A binder for this site on the stress-response A/B barrel domain-containing protein had to satisfy charged and aromatic groups at once. The target's helical residues placed acidic E81 and E88 near basic R84 and aromatic W85, a loop presented N11, S13 and Y15, and a strand added Y91 and E92. Burying such a surface costs water contacts, which a binder must repay with close packing and well-placed polar partners.

Target sequence: MIKHIVMWRLNDSAYGRSKSENAVKLKNKLLAMKGKVNGLINIEVGFDFSNEKDSCDVVLYSEFEGKQALKEYQLHPDHEEIKRWLSEVRYERRVVDYEI

Starting nanobody, numbered sequentially along its chain: QVQLQESGGGLVQPGGSLRLSCAASGRIFSDYSMSWFRQAPGKEREFVAVAFRGESGAFYADSVQGRFTVSRDDAKNTVYLQMNSLKPEDTAVYYCAIKLRPDGRPSTDYWGQGTQVTVSA

Backbone model:
């Protein structure tokens, strides 16, 4: 099983919308990937409540059957569209991919 | 610093077409997405379109989808907004914008001075 965890920090505004509005749109766009990729087992998106100096704003937690499924997710046209849209919304991205 | 100069605004009849240009200076244009916003009198500035950096495509506000086309010429550091099927509701000052992304810090928006587009009979 592959775990794919991504954290973002978001700009105060993008597309004429606030950080919180864009965080909700990001969540909805990511959750819409559910059922589009064979081997995508679980997908969860959370919003930070701590608001610490080192906090990010949004986290993706996802699980895949294997590395090939993760690759297919990352190459999916809908995922590419999310990535392009998100390029205006976020200013930082951190990722950890690990196997268990 | 970056400087952005819009041009191509004017008066046009409903159903007409107009092409806006925005020239950028002081930075390598290909590293940035270029956006169009507009502000009608008494309203807040609203998003119109973005030409993503490189050849990564575009994204449009619902109100202009199918009527407006954004494109870019990275060799000339210029972004274009082709506006077709213009409506009186499209009357606004049109601004181009670039989002600068300092490493590890929130992005900063830079705006041009704007160009007036008026759609009336």
């Amino acid at each position: 099983m592959i775990k794919h965890i991504v954290m973002w920090r978001l700009n105060d505004s993008a597309y004429g919308r606030s950080k919180s509005e864009n965080a909700v749109k990001l969540k909805n766009k990511l959750l819409a990937m559910k059922g589009k990729v064979n081997g995508l087992i679980n997908i969860e998106v959370g919003f930070d409540f701590s608001n610490e100096k080192d906090s990010c704003d949004v986290v993706l937690y996802s699980e895949f059957e294997g590395k090939q499924a993760l690759k297919e997710y990352q190459l999916h046209p809908d995922h590419e569209e999310i990535k392009r849209w998100l390029s205006e919304v976020r200013y930082e991205r951190r990722v950890v991919d690990y196997e268990i | 610093q970056v400087q952005l100069q819009e041009s191509g605004g004017g008066l046009v009849q409903p159903g007409g077409s107009l092409r806006l240009s925005c020239a950028a200076s002081g930075r390598i244009f290909s590293d940035y997405s270029m956006s169009w916003f507009r502000q009608a009198p008494g309203k807040e500035r609203e998003f119109v379109a973005v030409a993503f950096r490189g050849e990564s495509g575009a994204f449009y506000a619902d109100s202009v989808q199918g009527r407006f086309t954004v494109s870019r010429d990275d060799a000339k550091n210029t972004v274009y907004l082709q506006m077709n099927s213009l409506k009186p509701e499209d009357t606004a000052v049109y601004y181009c914008a670039i989002k600068l992304r300092p490493d590890g810090r929130p992005s900063t928006d830079y705006w041009g001075q704007g160009t007036q587009v008026t759609v009336s009979a």

Target and binder were modeled together, so every structure and outcome here was computed, not measured. At the start, the binder's F47, F52 and F59 rested against the target's Y15, R84 and W85, with S56 also engaging R84. S33 hydrogen-bonded to the target's E88, and CDR3 reached N11, S13, S87, E88 and Y91. Each round changed a binder residue in the incumbent, the best design up to that point.

The first round, T108K, gave a large predicted loss. This CDR3 threonine had made no lasting contact with the target, and the lysine variant could not be placed reliably. The contacts did not explain the result, though a long, charged side chain may have disturbed the loop's shape.

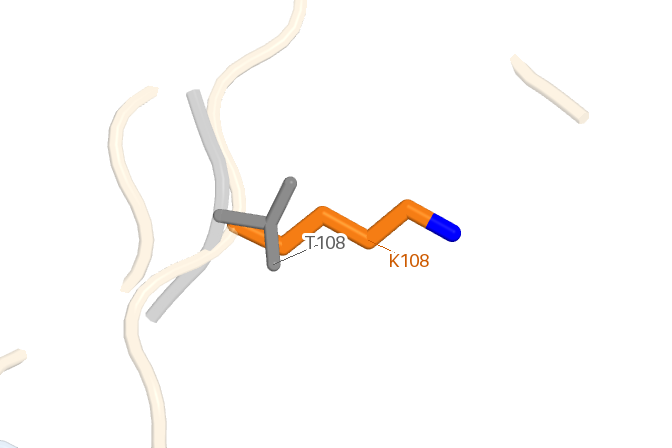
T108K overlaid on the earlier pose, with no target residue near enough to draw; close-ups show the old side chain in gray, the new one in orange and target residues in blue. Throughout, dashed lines are the polar contacts of just the one model drawn; the text follows the consensus of the predictions, so the two can differ.

D109R, next along CDR3, underperformed badly in silico. The aspartate had only grazed the target's S13, and with arginine the binding mode became uncertain. Reversing the charge while adding bulk may have upset the loop itself, since there was little direct contact to lose.

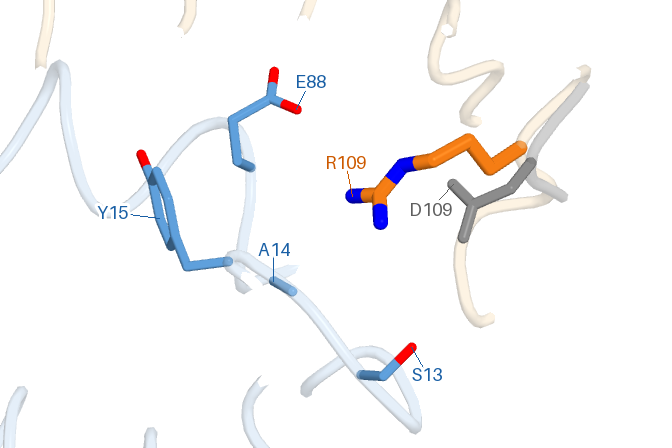
D109R overlaid on the earlier pose, with target residues S13, A14, Y15 and E88.

In CDR2, F59M was predicted to destabilize the complex severely. The phenylalanine had lain against the target's Y15 and W85, whereas methionine yielded no dependable model. Both side chains are hydrophobic, so the inference was that these aromatic neighbors favored a flat, rigid ring over a flexible chain.

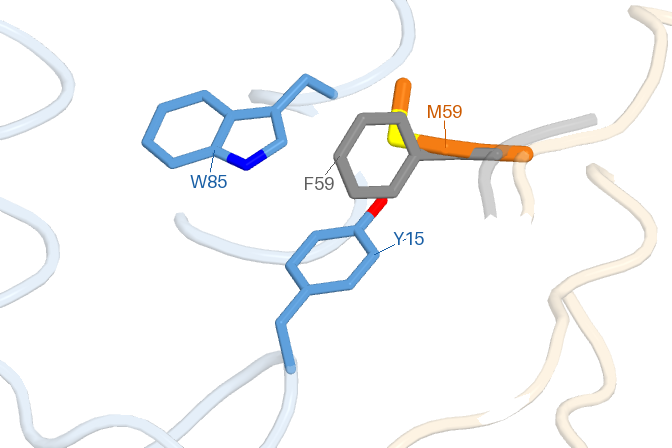
F59M with target residues Y15 and W85.

A large predicted loss followed G104D. This CDR3 glycine had sat at the edge of contact with the target's Y91 and E92, and the variant had no well-defined placement. Aspartate brought a negative charge near E92, but it also put a side chain where there had been none, and either could have been the cause.

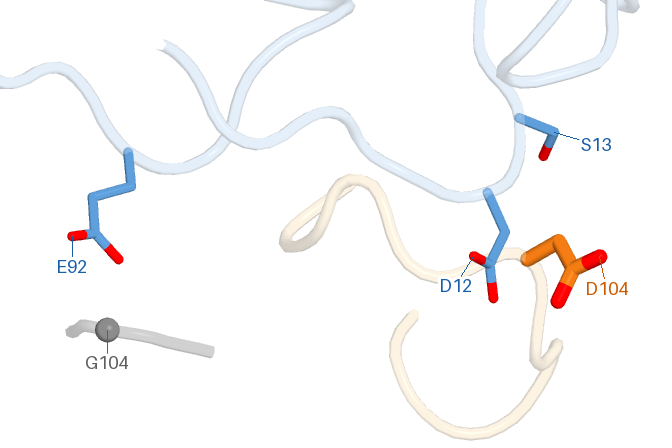
G104D overlaid on the earlier pose, with target residues D12, S13 and E92.

R101L underperformed in silico, plainly though less steeply than the preceding changes. The CDR3 arginine had formed a salt bridge with the target's E88 and a hydrogen bond to the backbone of S87. Leucine can supply neither, which probably accounted for its unsettled binding mode.

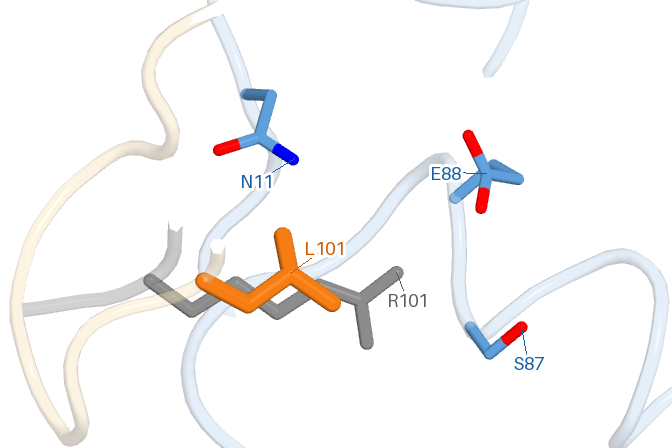
R101L with target residues N11, S87 and E88.

With G104L, the design fell far behind the incumbent in silico. Leucine might have been expected to suit the target's nearby Y91, yet no credible arrangement emerged. Because leucine is neutral, charge repulsion could not be the whole explanation at this position.

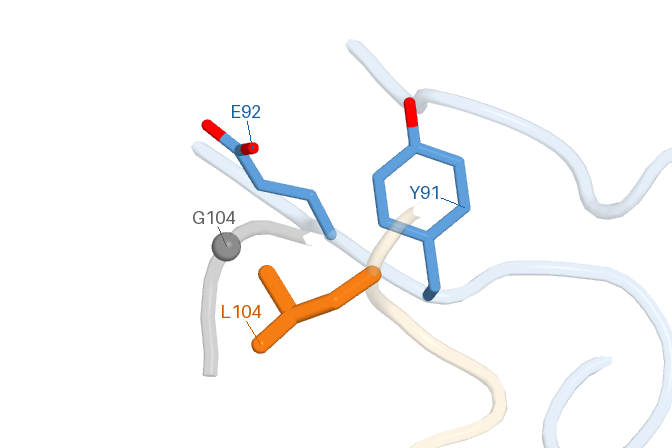
G104L overlaid on the earlier pose, with target residues Y91 and E92.

S107R brought a heavy predicted loss. The CDR3 serine had hydrogen-bonded to the target's N11 through both its backbone and its hydroxyl, while the arginine variant could not be positioned with confidence. Arginine also donates hydrogen bonds, but at the end of a long chain that would probably overshoot so close a partner.

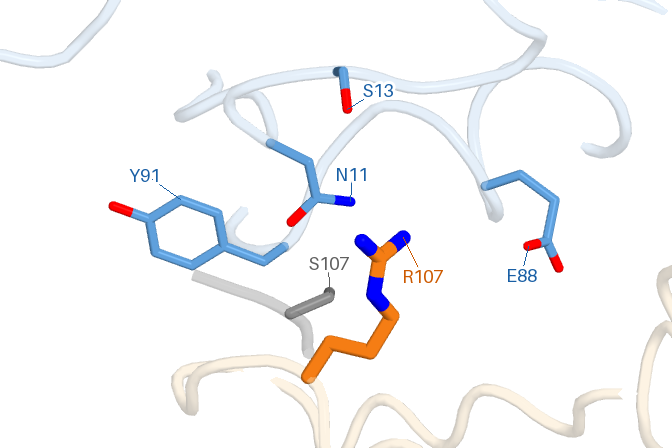
S107R with target residues N11, S13, E88 and Y91.

S35R, in CDR1, was predicted to destabilize the complex greatly. The serine had only brushed the target's E88. Although arginine could in principle pair with that acid, the model gave no trustworthy pose, suggesting that there was too little room for it.

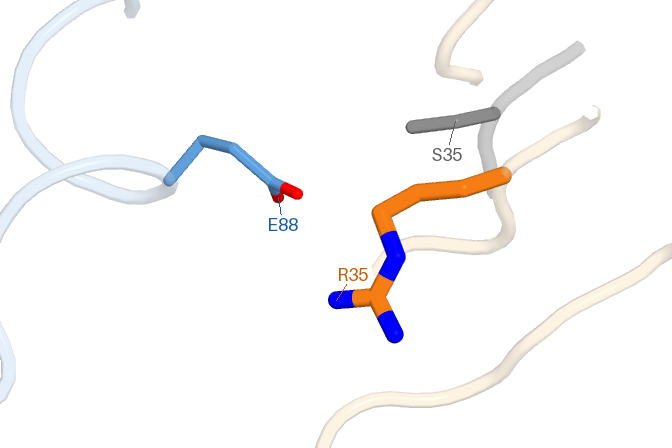
S35R with target residue E88.

G104I also underperformed by a wide margin in silico. Glycine's faint contact with the target's Y91 and E92 gave way to an uncertain complex. Isoleucine branches close to the backbone and restricts its angles, so it may have suited this part of the loop as poorly as aspartate and leucine had.

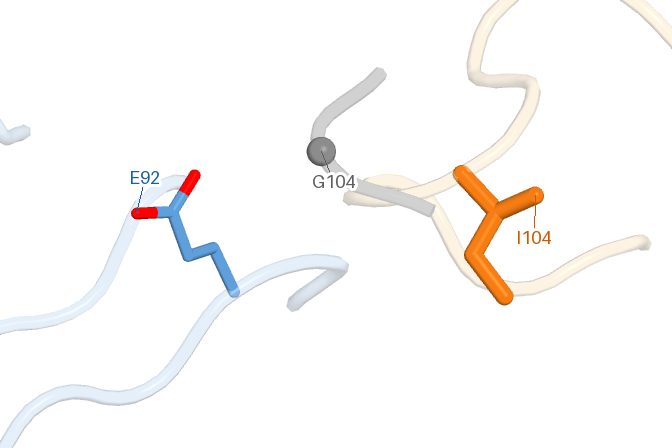
G104I overlaid on the earlier pose, with target residue E92.

For S35N, the outcome was a large predicted loss, leaving the starting design as the incumbent. Asparagine is neutral and only modestly bigger than serine, yet it too left the placement near the target's E88 unresolved. Together with S35R, this pointed to a tight size limit.

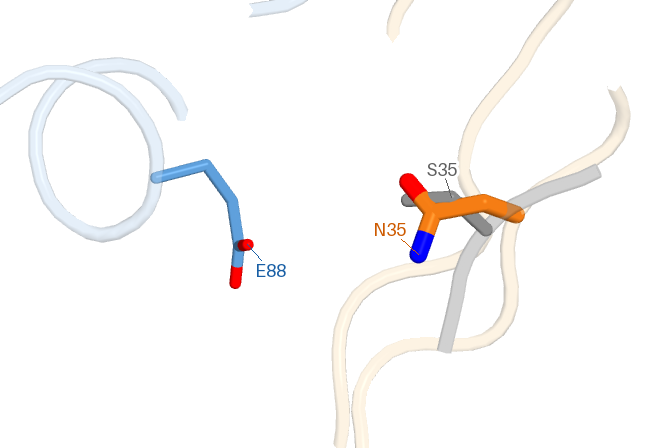
S35N with target residue E88.

F52L, in CDR2, outperformed the incumbent by a wide margin in silico and was carried forward. Phenylalanine had packed against the target's R84; leucine kept that contact and also reached E88. The binder's F59 now extended to E81 and R84, and K99 settled against E88. In exchange, S56 gave up its packing and backbone hydrogen bond with R84, and R101 lost its salt bridge to E88. The smaller, branched side chain probably let the surrounding residues fit more closely against the helix.

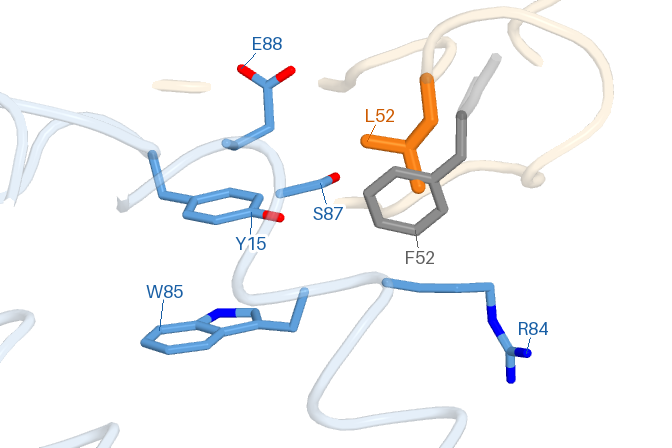
F52L with target residues Y15, R84, W85, S87 and E88.

On this new background, G104R produced a steep predicted loss, with no reliable pose beside the target's Y91 and E92. Acidic, hydrophobic and basic replacements had now all fared poorly. The simplest inference was that the position needed glycine's small size or backbone freedom.

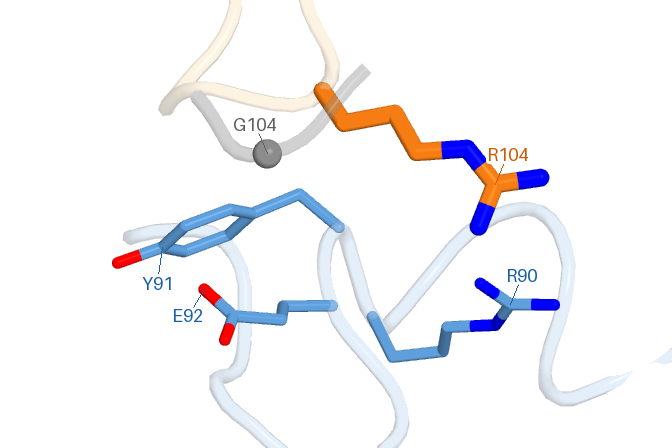
G104R with target residues R90, Y91 and E92.

K99Y was predicted to destabilize the complex substantially. The CDR3 lysine had donated a hydrogen bond to the backbone of the target's S13 while lying against E88. Tyrosine, for which no firm binding mode was found, removed the positive charge and imposed a rigid ring where a flexible chain had probably fitted better.

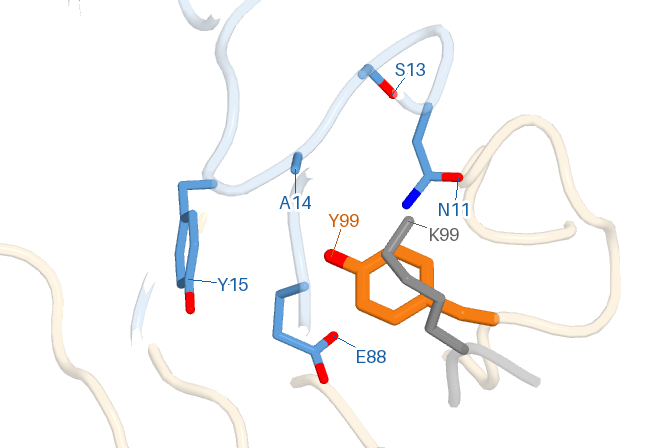
K99Y with target residues N11, S13, A14, Y15 and E88.

K99R gave a clear predicted gain and joined F52L in the incumbent. Arginine kept the bond to the target's S13 backbone and added both a backbone hydrogen bond and a salt bridge with E88, plausibly because its broad guanidinium group can serve several acceptors at once. The binder's R101 regained its salt bridge with E88, gained a hydrogen bond to S87 and no longer sat close to the like-charged R90, which instead paired with the binder's D103. Although V50 and L52 stopped packing against E88, the richer polar network apparently more than compensated.

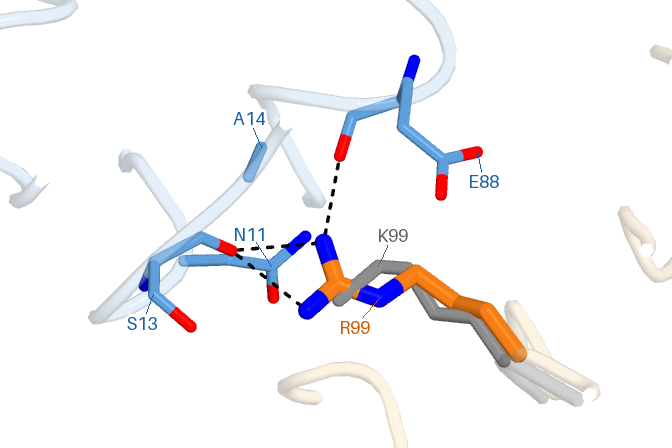
K99R with target residues N11, S13, A14 and E88.

S33A, in CDR1, underperformed sharply in silico. The serine hydroxyl had hydrogen-bonded to the target's E88, while alanine could only lean against it, as L52 now did too. The binder also lost the R99 salt bridge with E88, a hydrogen bond from R101 to S87 and the D103 pairing with R90. The hydroxyl therefore seemed to help organize the wider network, perhaps by holding the glutamate in place.

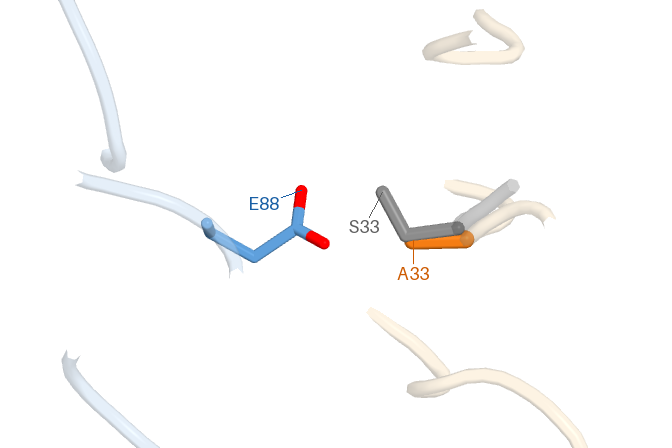
S33A with target residue E88.

S56G made no appreciable difference in silico, and the incumbent stayed. By now this CDR2 serine only skimmed the target's R84, and glycine did the same. With its original contacts already gone since F52L, the side chain apparently had little to contribute.

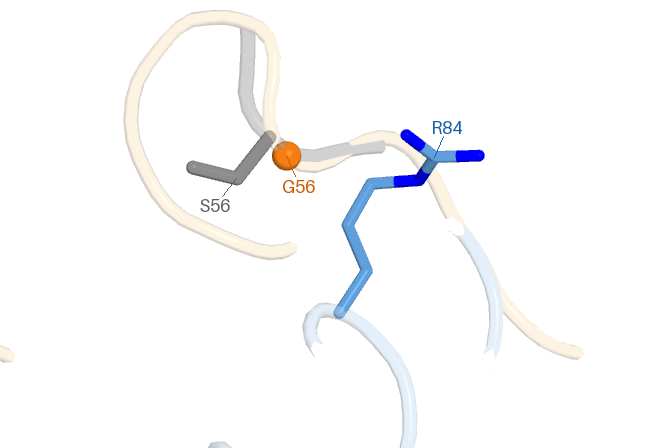
S56G with target residue R84.

P102R was predicted to be about neutral and was not kept. Proline and arginine alike made only marginal contact from CDR3 to the target's Y91. Elsewhere, the binder's V50 shifted from Y15 to E88, L52 also met E88, and R101 lost a hydrogen bond to S87 and approached the like-charged R90. R99 lost its salt bridge to E88 as well. The contacts did not explain the level outcome, but they cautioned against blaming the S33A result on that bridge alone.

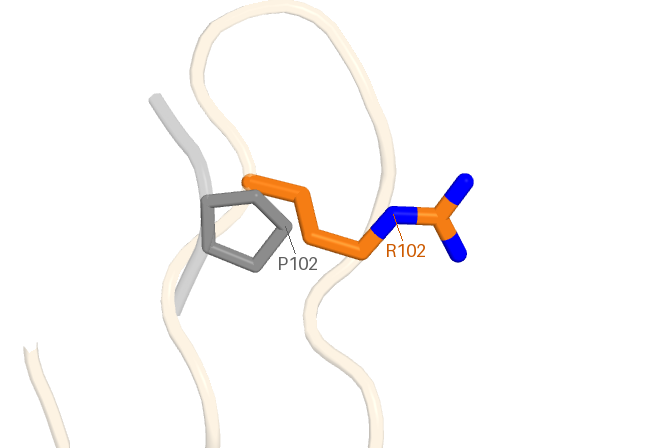
P102R, with no target residue near enough to draw.

The best design overall was F52L/K99R, which far outperformed the starting nanobody in silico and had a confidently modeled interface.

Final sequence: QVQLQESGGGLVQPGGSLRLSCAASGRIFSDYSMSWFRQAPGKEREFVAVALRGESGAFYADSVQGRFTVSRDDAKNTVYLQMNSLKPEDTAVYYCAIRLRPDGRPSTDYWGQGTQVTVSA

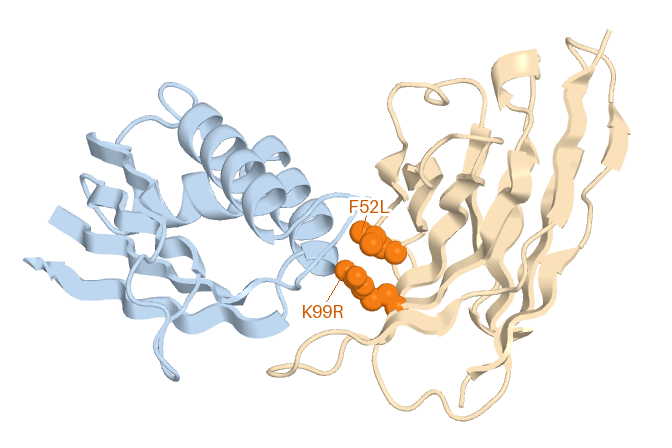
The whole final complex, with the target in pale blue, the binder in pale orange and the side chains changed by F52L/K99R as orange spheres.

Taken together, the predictions favored a binder that surrounded the target's E88 with polar partners: a serine hydroxyl at 33 and arginines at 99 and 101, which also bonded to the target's S13 and S87, respectively. Beside this network they favored an aromatic ring at binder position 59, against the target's Y15, E81, R84 and W85, and leucine over phenylalanine at 52, against R84. The binder's F47 and V50 covered Y15, P106 rested on Y91 and D103 paired with R90, although none of these was varied.

The predictions also favored small residues at several binder positions: serine at 107 to bond with the target's N11, serine at 35 near E88, and glycine at 104, whose backbone hydrogen-bonded to that of Y91 in the final model. Positions 56 and 102 tolerated the changes tried. The changes to avoid were added bulk at 35, 104 or 107, loss of the ring at 59, and removal of the hydroxyl or positive charges facing E88. Extra positive charge at 108 or 109 was also disfavored, even though those residues had little or no contact with the target.